A tyrosine stands out from a helix of the target, a bacterial type II toxin-antitoxin mRNA interferase toxin of the RelE/StbE family. Hydrophobic residues lie to one side of it, and an arginine and an aspartate to the other.

Target sequence: MTRVDLSPIKKELYKLPSFIILKLYRWIDGVEKDGIEEMRKIPGFHDEPLKGKRSGTRSIRLNRSYRAIYSEHSENDLEIICIEEVNKHEY

Starting binder, a 116-residue nanobody: EVQLVESGGGLVQAGGSLGLSCSASGLTSNFYSMGWYRQAPGKQREFVARIIVKDLAKYADTVKGRFTISRDNAKNTVYLQMNSLKPEDTAVYYCSSVDLNDNQYWGQGTLVTVSS

Here is the predicted structure of the unmutated complex.
């Protein structure tokens, strides 16, 4: 069973554009229904591990400008995917 | 074709309550926001309230504590409960939706008149 935890970013959600929040929630729905392993197979999300200070976390691309950073935790057969940050990247 | 149809507008006494609803059809996914804007005569259209896929709602400061937005996903319908109405709430109320591609859609509007 997979659950997504939004607690770290809950207060920041209202600052994001509506369509970005919608895209994040679509990804969340997929993770809770199909699991993180199946969601990583979707190329459009560009799911990749992070290095350095953020080692142990992964990112997905919500669009060209926005990424979500998440971590994985296990507790008694429950997989918890924690959304740590949603950031706008400058390129 | 995306269509938004408002209902529930009418005449109400100051201090009273009124409920609006908006049905959505033609949206291509289950992921869209719903909301309300209003336009008083001679004024620009202004934001009132918005609800996104879950219980994430935002309100204009002028309506906080008096208005409540809610949604029934099974019916693709959004509701606006308006309490403690004031004459300055008199306006045409427009339903709005934003999809995953940031396209915005509008209803035809429903008139709310608050008499003193």
């Amino acid at each position: 069973m997979t659950r997504v935890d939004l607690s770290p970013i809950k207060k920041e959600l209202y600052k994001l554009p509506s369509f970005i929040i919608l895209k994040l929630y679509r990804w969340i729905d997929g993770v809770e229904k199909d699991g993180i392993e199946e969601m990583r197979k979707i190329p459009g999300f560009h799911d990749e591990p992070l290095k350095g200070k953020r080692s142990g976390t992964r990112s997905i691309r919500l669009n060209r400008s926005y990424r979500a950073i998440y971590s994985e935790h296990s507790e008694n057969d429950l997989e918890i995917i924690c959304i740590e940050e949603v950031n706008k990247h400058e390129y | 074709e995306v269509q938004l149809v408002e209902s529930g507008g009418g005449l109400v006494q100051a201090g009273g309550s009124l409920g609006l609803s908006c049905s959505a059809s033609g949206l291509t996914s289950n992921f869209y926001s719903m909301g309300w804007y209003r336009q008083a005569p001679g004024k620009q259209r202004e934001f009132v309230a918005r609800i996104i896929v879950k219980d994430l709602a935002k309100y204009a400061d002028t309506v906080k504590g008096r208005f409540t937005i809610s949604r029934d996903n099974a019916k693709n319908t959004v509701y606006l409960q308006m309490n403690s109405l004031k004459p300055e709430d008199t306006a045409v109320y427009y339903c709005s939706s934003v999809d995953l591609n940031d396209n915005q859609y509008w209803g035809q509007g429903t008139l709310v008149t608050v008499s003193s």

Numbering is sequential along each chain and follows no antibody scheme. The tyrosine is target Y25, and all three CDRs of the starting nanobody met its helix. Every structure and outcome here is a computer prediction, and none was measured. Each design was made from the working design, the best up to that point, and its mutations were kept only where stated.

## Design 1

I52M + K54R + D102Y changed three contact residues: I52 had rested on target S18, I21 and L22, K54 on target Y25, and D102 on target F19. The predicted loss was large. No reliable pose emerged, possibly because the larger side chains together crowded the helix.

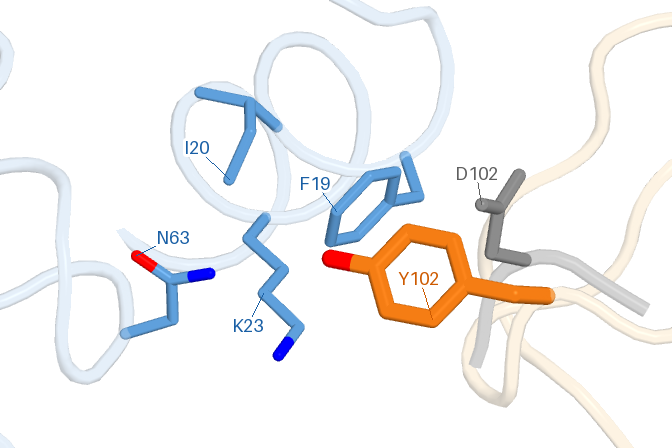
D102Y with target F19, I20, K23 and N63; close-ups show old side chains in gray, new ones in orange and target residues in blue. Only one of the repeated predictions is pictured each time, with dashes for its possible hydrogen bonds; a bond that most other predictions lack is treated as absent in the text.

## Design 2

In S33A + L100D, the CDR1 serine had grazed target S18 and L22, and the CDR3 leucine had leaned on target L22, K23 and R26. Predicted binding was essentially unchanged. A33 remained marginal, while D100 stayed against target L22 and K23 and formed a salt bridge with R26. The charge pair may have offset the lost hydrophobic surface.

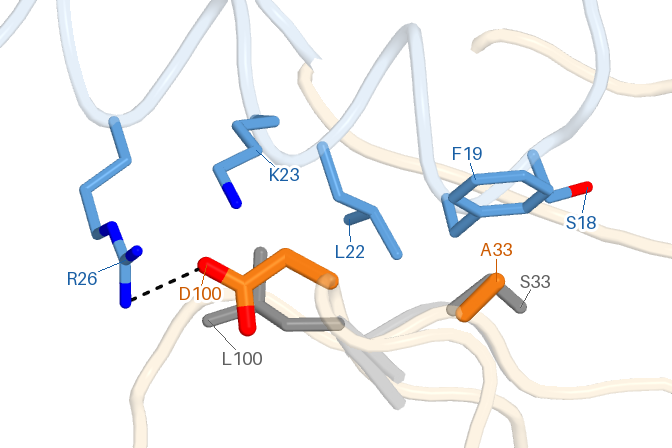
L100D and S33A with target S18, F19, L22, K23 and R26.

## Design 3

I52T + D99N shortened the CDR2 residue over target S18, I21 and L22 and neutralized a CDR3 aspartate brushing target F19 and L22. The predicted effect was strongly negative. The binder could not be placed reliably; perhaps this version of the interface had too few polar anchors to spare the isoleucine's packing.

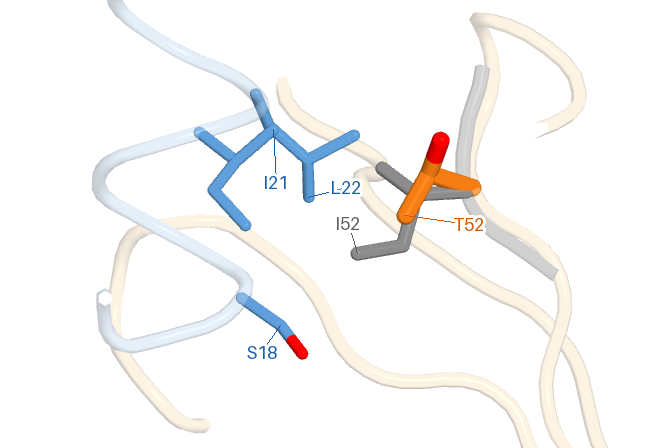
I52T with target S18, I21 and L22.

## Design 4

L56Q + L100I replaced one leucine against target I21 and another against target L22, K23 and R26. A large predicted loss followed. There was no dependable pose, though glutamine plausibly made a poor partner for the target's isoleucine.

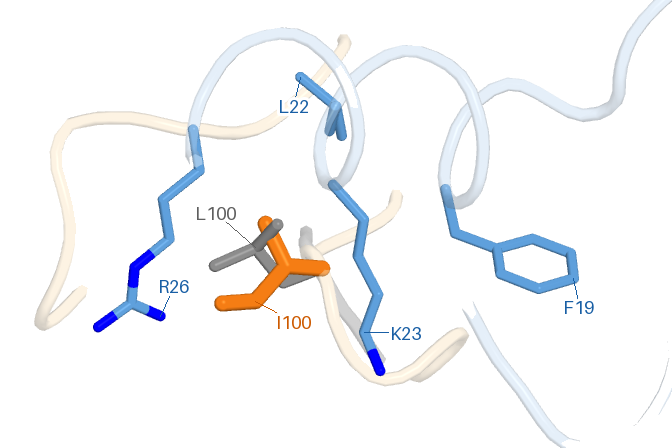
L100I with target F19, L22, K23 and R26.

## Design 5

F31Y + K54R altered two neighbors of target Y25, with F31 in CDR1 also touching target R26 and D29. The result was a predicted gain, and this became the working design.

Y31 lay against target L22 and R26 and hydrogen-bonded to D29. R54 stayed on target Y25 and added a salt bridge to D29, while binder L56 picked up target Y14. The added hydroxyl and the longer basic side chain probably helped by giving the target's carboxylate polar partners, although their contributions were not separated.

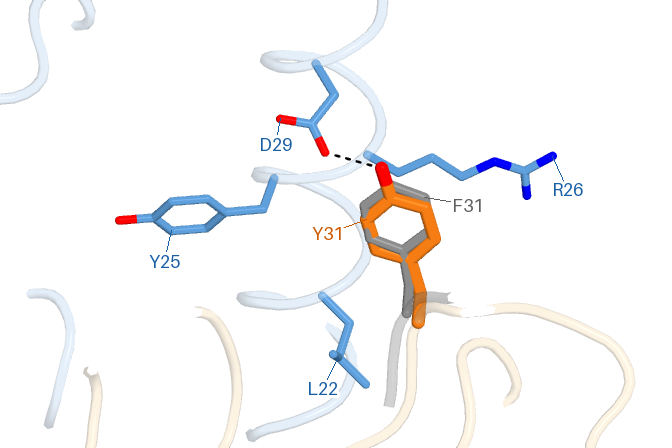
F31Y with target L22, Y25, R26 and D29.

## Design 6

I52T + D99N + L100D combined mutations tried earlier. I52 had covered target S18, I21 and L22, D99 had skimmed target F19 and L22, and L100 had met target L22, K23 and R26. The predicted effect was positive, and all three were kept.

T52 and D100 both touched target L22, D100 formed a salt bridge with target R26, and N99 stayed peripheral. Binder Y31 gained target Y25, and binder R50 hydrogen-bonded to the backbone of target Y14. I52T + D99N had fared badly in design 3, so context mattered: polar anchors on target R26 and D29 may have made the pair acceptable.

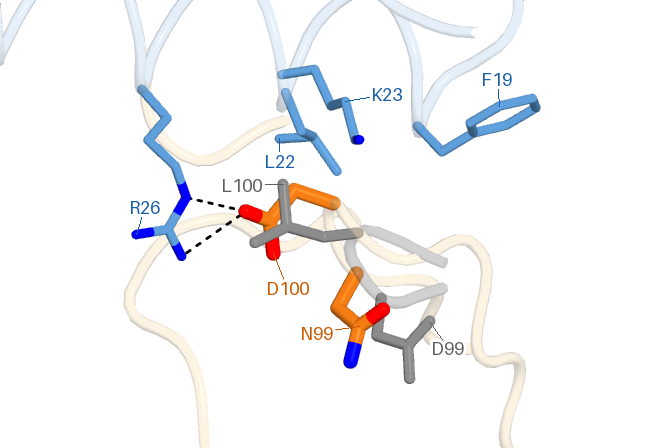
L100D and D99N with target F19, L22, K23 and R26.

## Design 7

S33R + R54N + D100K enlarged the serine near target S18 and L22 and replaced the salt-bridge partners of target D29 and R26. This brought a large predicted loss, with no credible pose. Asparagine lacks the charge to pair with target D29, and lysine would probably repel target R26.

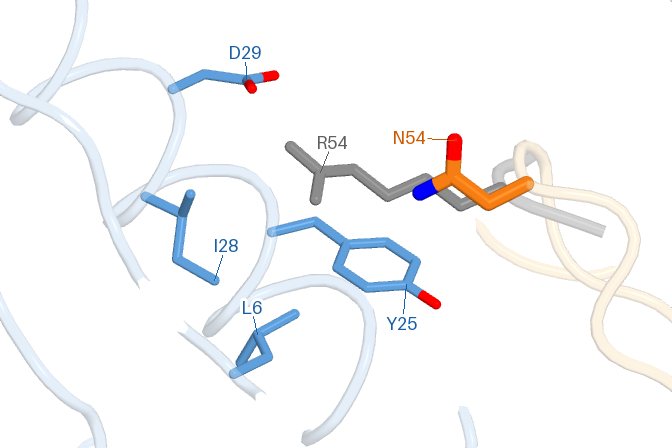
R54N with target L6, Y25, I28 and D29.

## Design 8

Before Y31W + Y32V + R50M, Y31 had lain along the helix and hydrogen-bonded to target D29, Y32 had grazed target L22, and R50 had bonded to target S18 and the Y14 backbone. The predicted effect was sharply negative. The pose was unresolved, but neither tryptophan nor methionine seems likely to reproduce those hydrogen bonds.

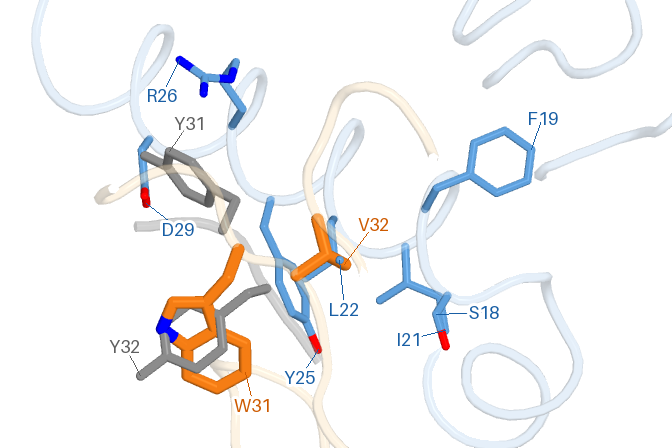
Y31W and Y32V with target residues including L22, Y25, R26 and D29.

## Design 9

Y31L + R50G put smaller residues in place of the hydrogen-bond partners of target D29, S18 and Y14. The predicted loss was large, and no trustworthy pose remained. Removing both polar groups is a likely cause, and glycine may also have loosened the base of CDR2.

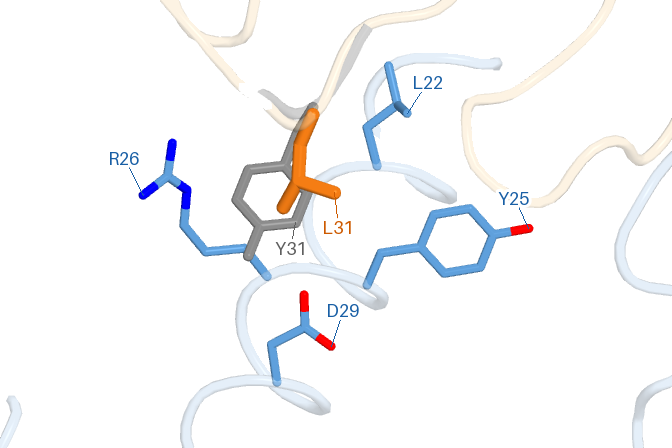
Y31L with target L22, Y25, R26 and D29.

## Design 10

S33T + L56Y added bulk at S33, beside target S18 and L22, and at L56, which nestled against target L13, Y14 and I21. A heavy predicted loss resulted. With no firm pose to inspect, crowding at either position is only a guess.

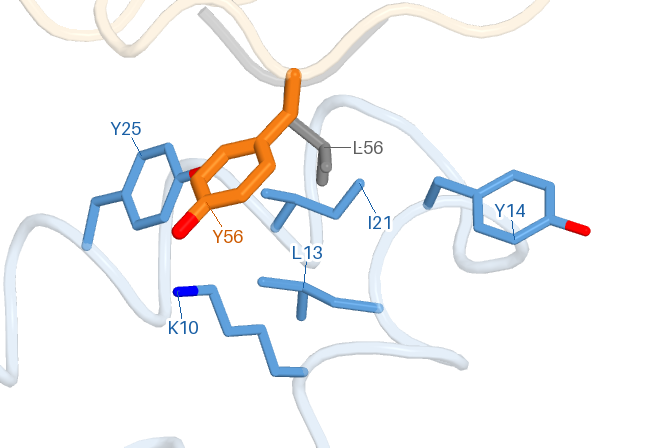
L56Y with target K10, L13, Y14, I21 and Y25.

## Design 11

S33G + K58M removed the side chain near target S18 and L22 and replaced a CDR2 lysine lying on target Y14. The effect on predicted binding was strongly negative, leaving the pose uncertain. Glycine may have made CDR1 too flexible, or the lysine's charge may have suited the aromatic ring.

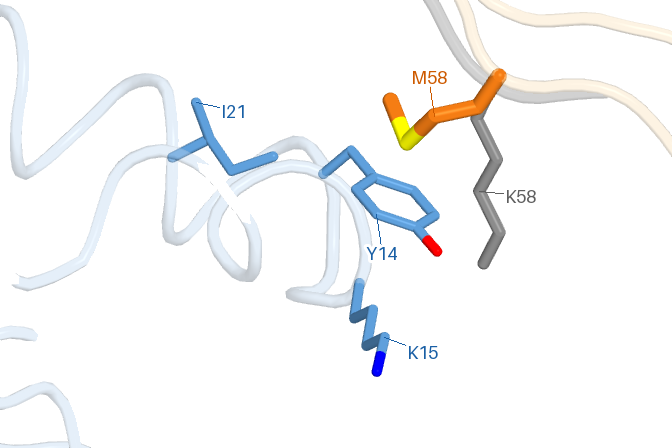
K58M with target Y14, K15 and I21.

## Design 12

Y32A + R54L + N99S changed two residues in light contact with target L22, along with the arginine that engaged target Y25 and D29. The outcome was a large predicted loss. No reliable pose was found; leucine cannot form the salt bridge, and the other two mutations may have weakened support for the loops.

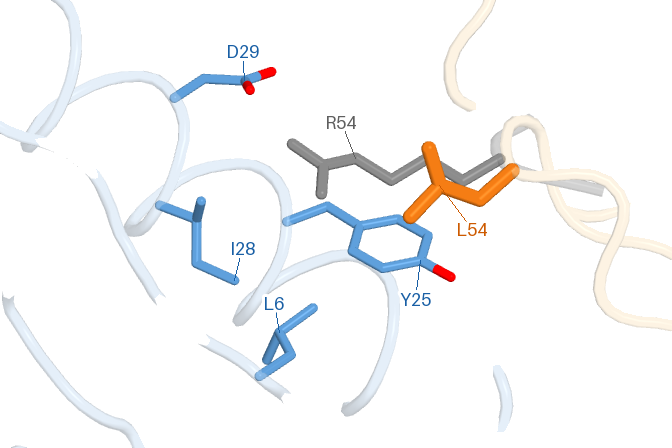
R54L with target L6, Y25, I28 and D29.

## Design 13

N30D + S33A altered CDR1, where N30 had no lasting target contact and S33 only brushed target S18 and L22. This gave a predicted gain, and both mutations joined the working design. Neither new residue added a contact, and binder Y31 lost its packing against target L22, so the contacts do not explain the gain.

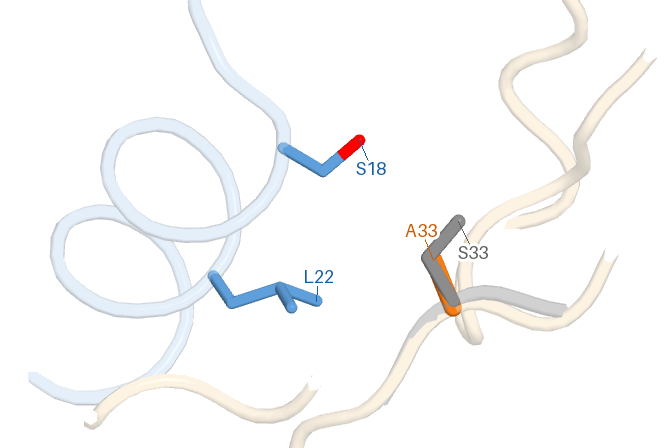
S33A with target S18 and L22.

## Design 14

M34L + N101D changed a CDR1 residue and a CDR3 residue, neither consistently touching the target. The predicted effect was about neutral. D101 only grazed target K23 and L34 stayed out of contact, so both probably lay too far out to matter.

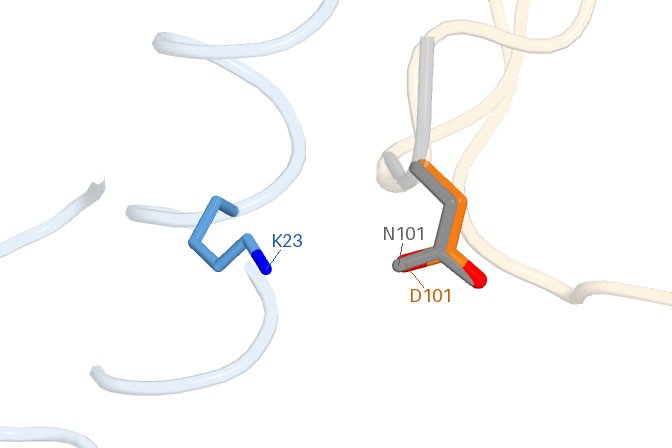
N101D with target K23.

## Design 15

Y31R + D102F replaced the tyrosine on target Y25, R26 and D29 and the aspartate on target F19. A large loss was predicted, without a dependable pose. Arginine may have been repelled by target R26, and the new aromatic ring may not have fitted beside target F19.

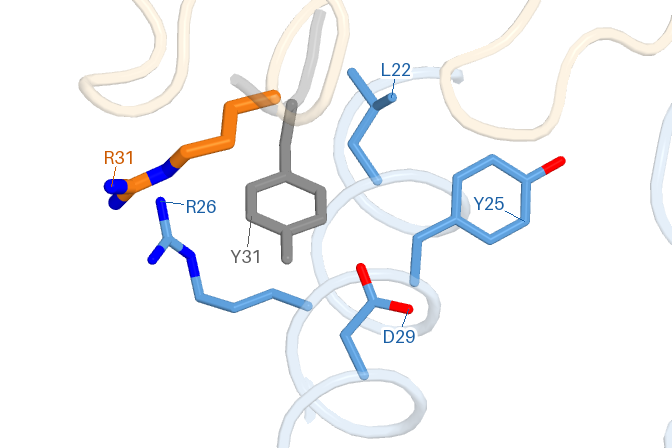
Y31R with target L22, Y25, R26 and D29.

## Design 16

In S29Y + Y32F, binder S29 had hydrogen-bonded to target R26, and Y32 had lightly touched target L22. The predicted effect was strongly negative. The binder's placement was uncertain, but a tyrosine could be too long to make the serine's bond.

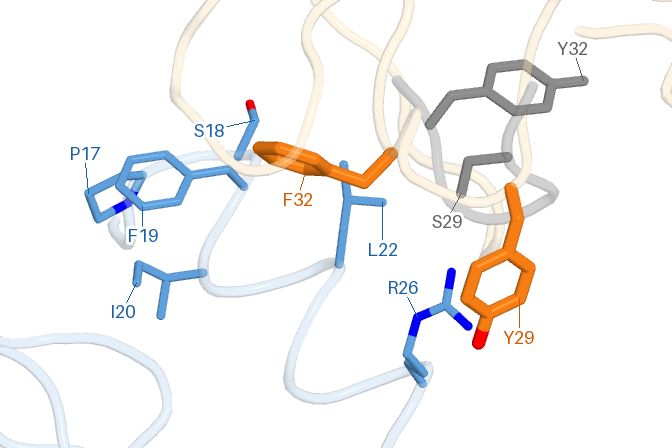
S29Y and Y32F with target residues including S18, F19, L22 and R26.

## Design 17

R50K + T52D + L56N reworked CDR2. R50 had bonded to target Y14 and S18, T52 had touched target L22 and bonded to Y25, and L56 had covered target L13, Y14 and I21. The result was a predicted loss.

K50 kept only the bond to target S18, while D52 and N56 both hydrogen-bonded to target Y25. Binder N101 gained a bond to target K23 and binder Y31 regained target L22, but binder V53 and K58 came off target Y25 and Y14, respectively. The new hydrogen bonds apparently did not make up for the lost packing and backbone bond.

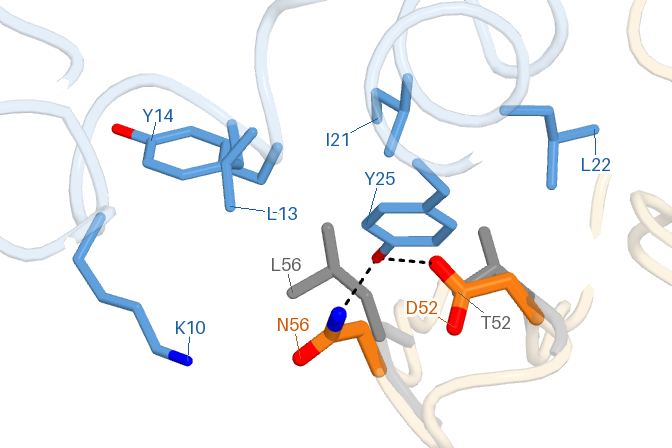
L56N and T52D with target K10, L13, Y14, I21, L22 and Y25.

## Design 18

Y31W + D100W substituted tryptophan for both the hydrogen-bond partner of target D29 and the salt-bridge partner of target R26. The predicted loss was severe. No convincing pose emerged, plausibly because two bulky rings displaced well-matched polar groups.

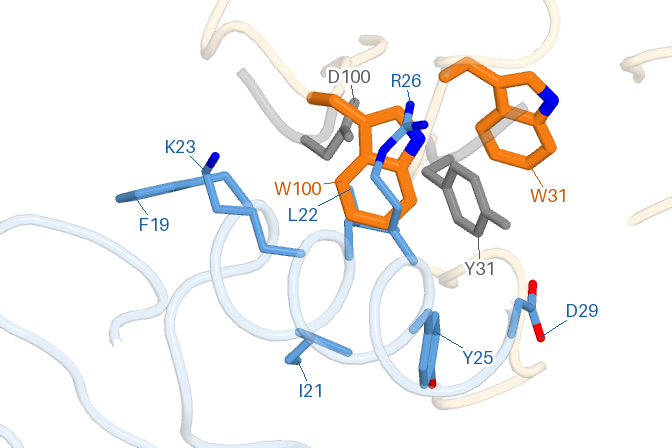
D100W and Y31W with target residues including L22, K23, Y25, R26 and D29.

## Design 19

V53N + D100E made the CDR2 residue on target Y25 polar and lengthened the acid that met target L22, K23 and R26. The predicted effect was strongly negative.

The pose shifted, leaving N53 without a steady contact and E100 just brushing target F19. Binder R50 and T52 lost their bonds to target Y14 and Y25, respectively, and binder L56 left target Y14. Keeping the negative charge was not enough here; the acid's length, the valine's packing or both probably mattered.

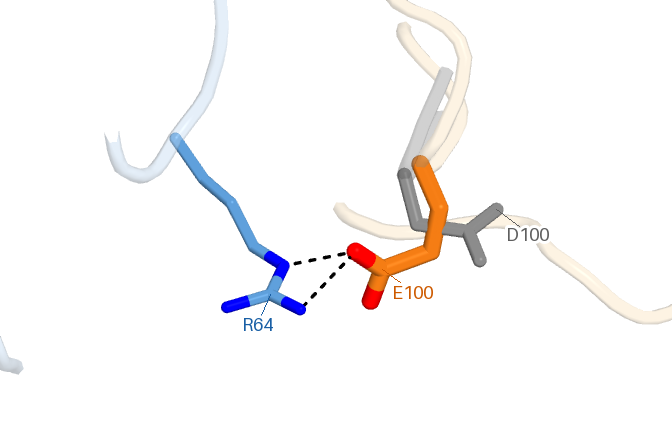
D100E with target R64.

## The resulting binder

Design 13 was the best overall, a large predicted gain over the start. It carried N30D + F31Y + S33A + I52T + K54R + D99N + L100D, and its interface was modelled with confidence.

Final sequence: EVQLVESGGGLVQAGGSLGLSCSASGLTSDYYAMGWYRQAPGKQREFVARITVRDLAKYADTVKGRFTISRDNAKNTVYLQMNSLKPEDTAVYYCSSVNDNDNQYWGQGTLVTVSS

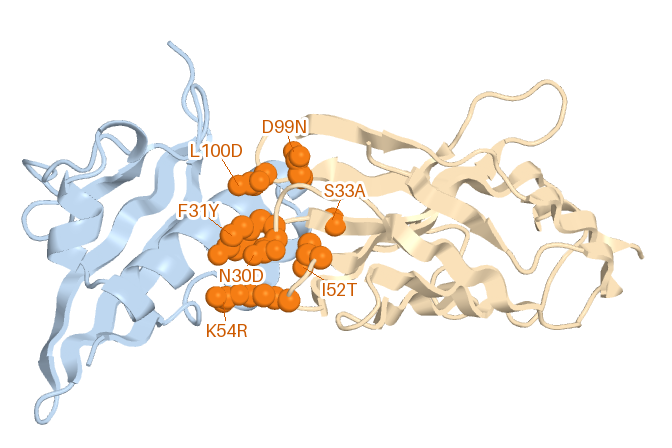
The final complex, with the target in pale blue, the binder in pale orange and side chains that differ from the start as orange spheres.

## What this target wants

The predictions favor a binder that covers target L22 and Y25 while pairing with the charges beside them. That meant a tyrosine at binder position 31 and an arginine at 54 for target D29, and an aspartate at 100 and a serine at 29 for target R26.

In CDR2, they favor a small polar T52 and a hydrophobic V53 around target Y25, a leucine at 56 on target L13, Y14 and I21, and the long basic R50 and K58 reaching target Y14. Alanine suited position 33, and aspartate remained at 102 against target F19.

Designs that put a positive charge near target R26, brought large rings to binder positions 29, 56, 100 or 102, or made the hydrophobic contacts at 53 or 56 polar all showed predicted losses. Every design carried several mutations, so these preferences are inferences, and they may shift with the rest of the interface.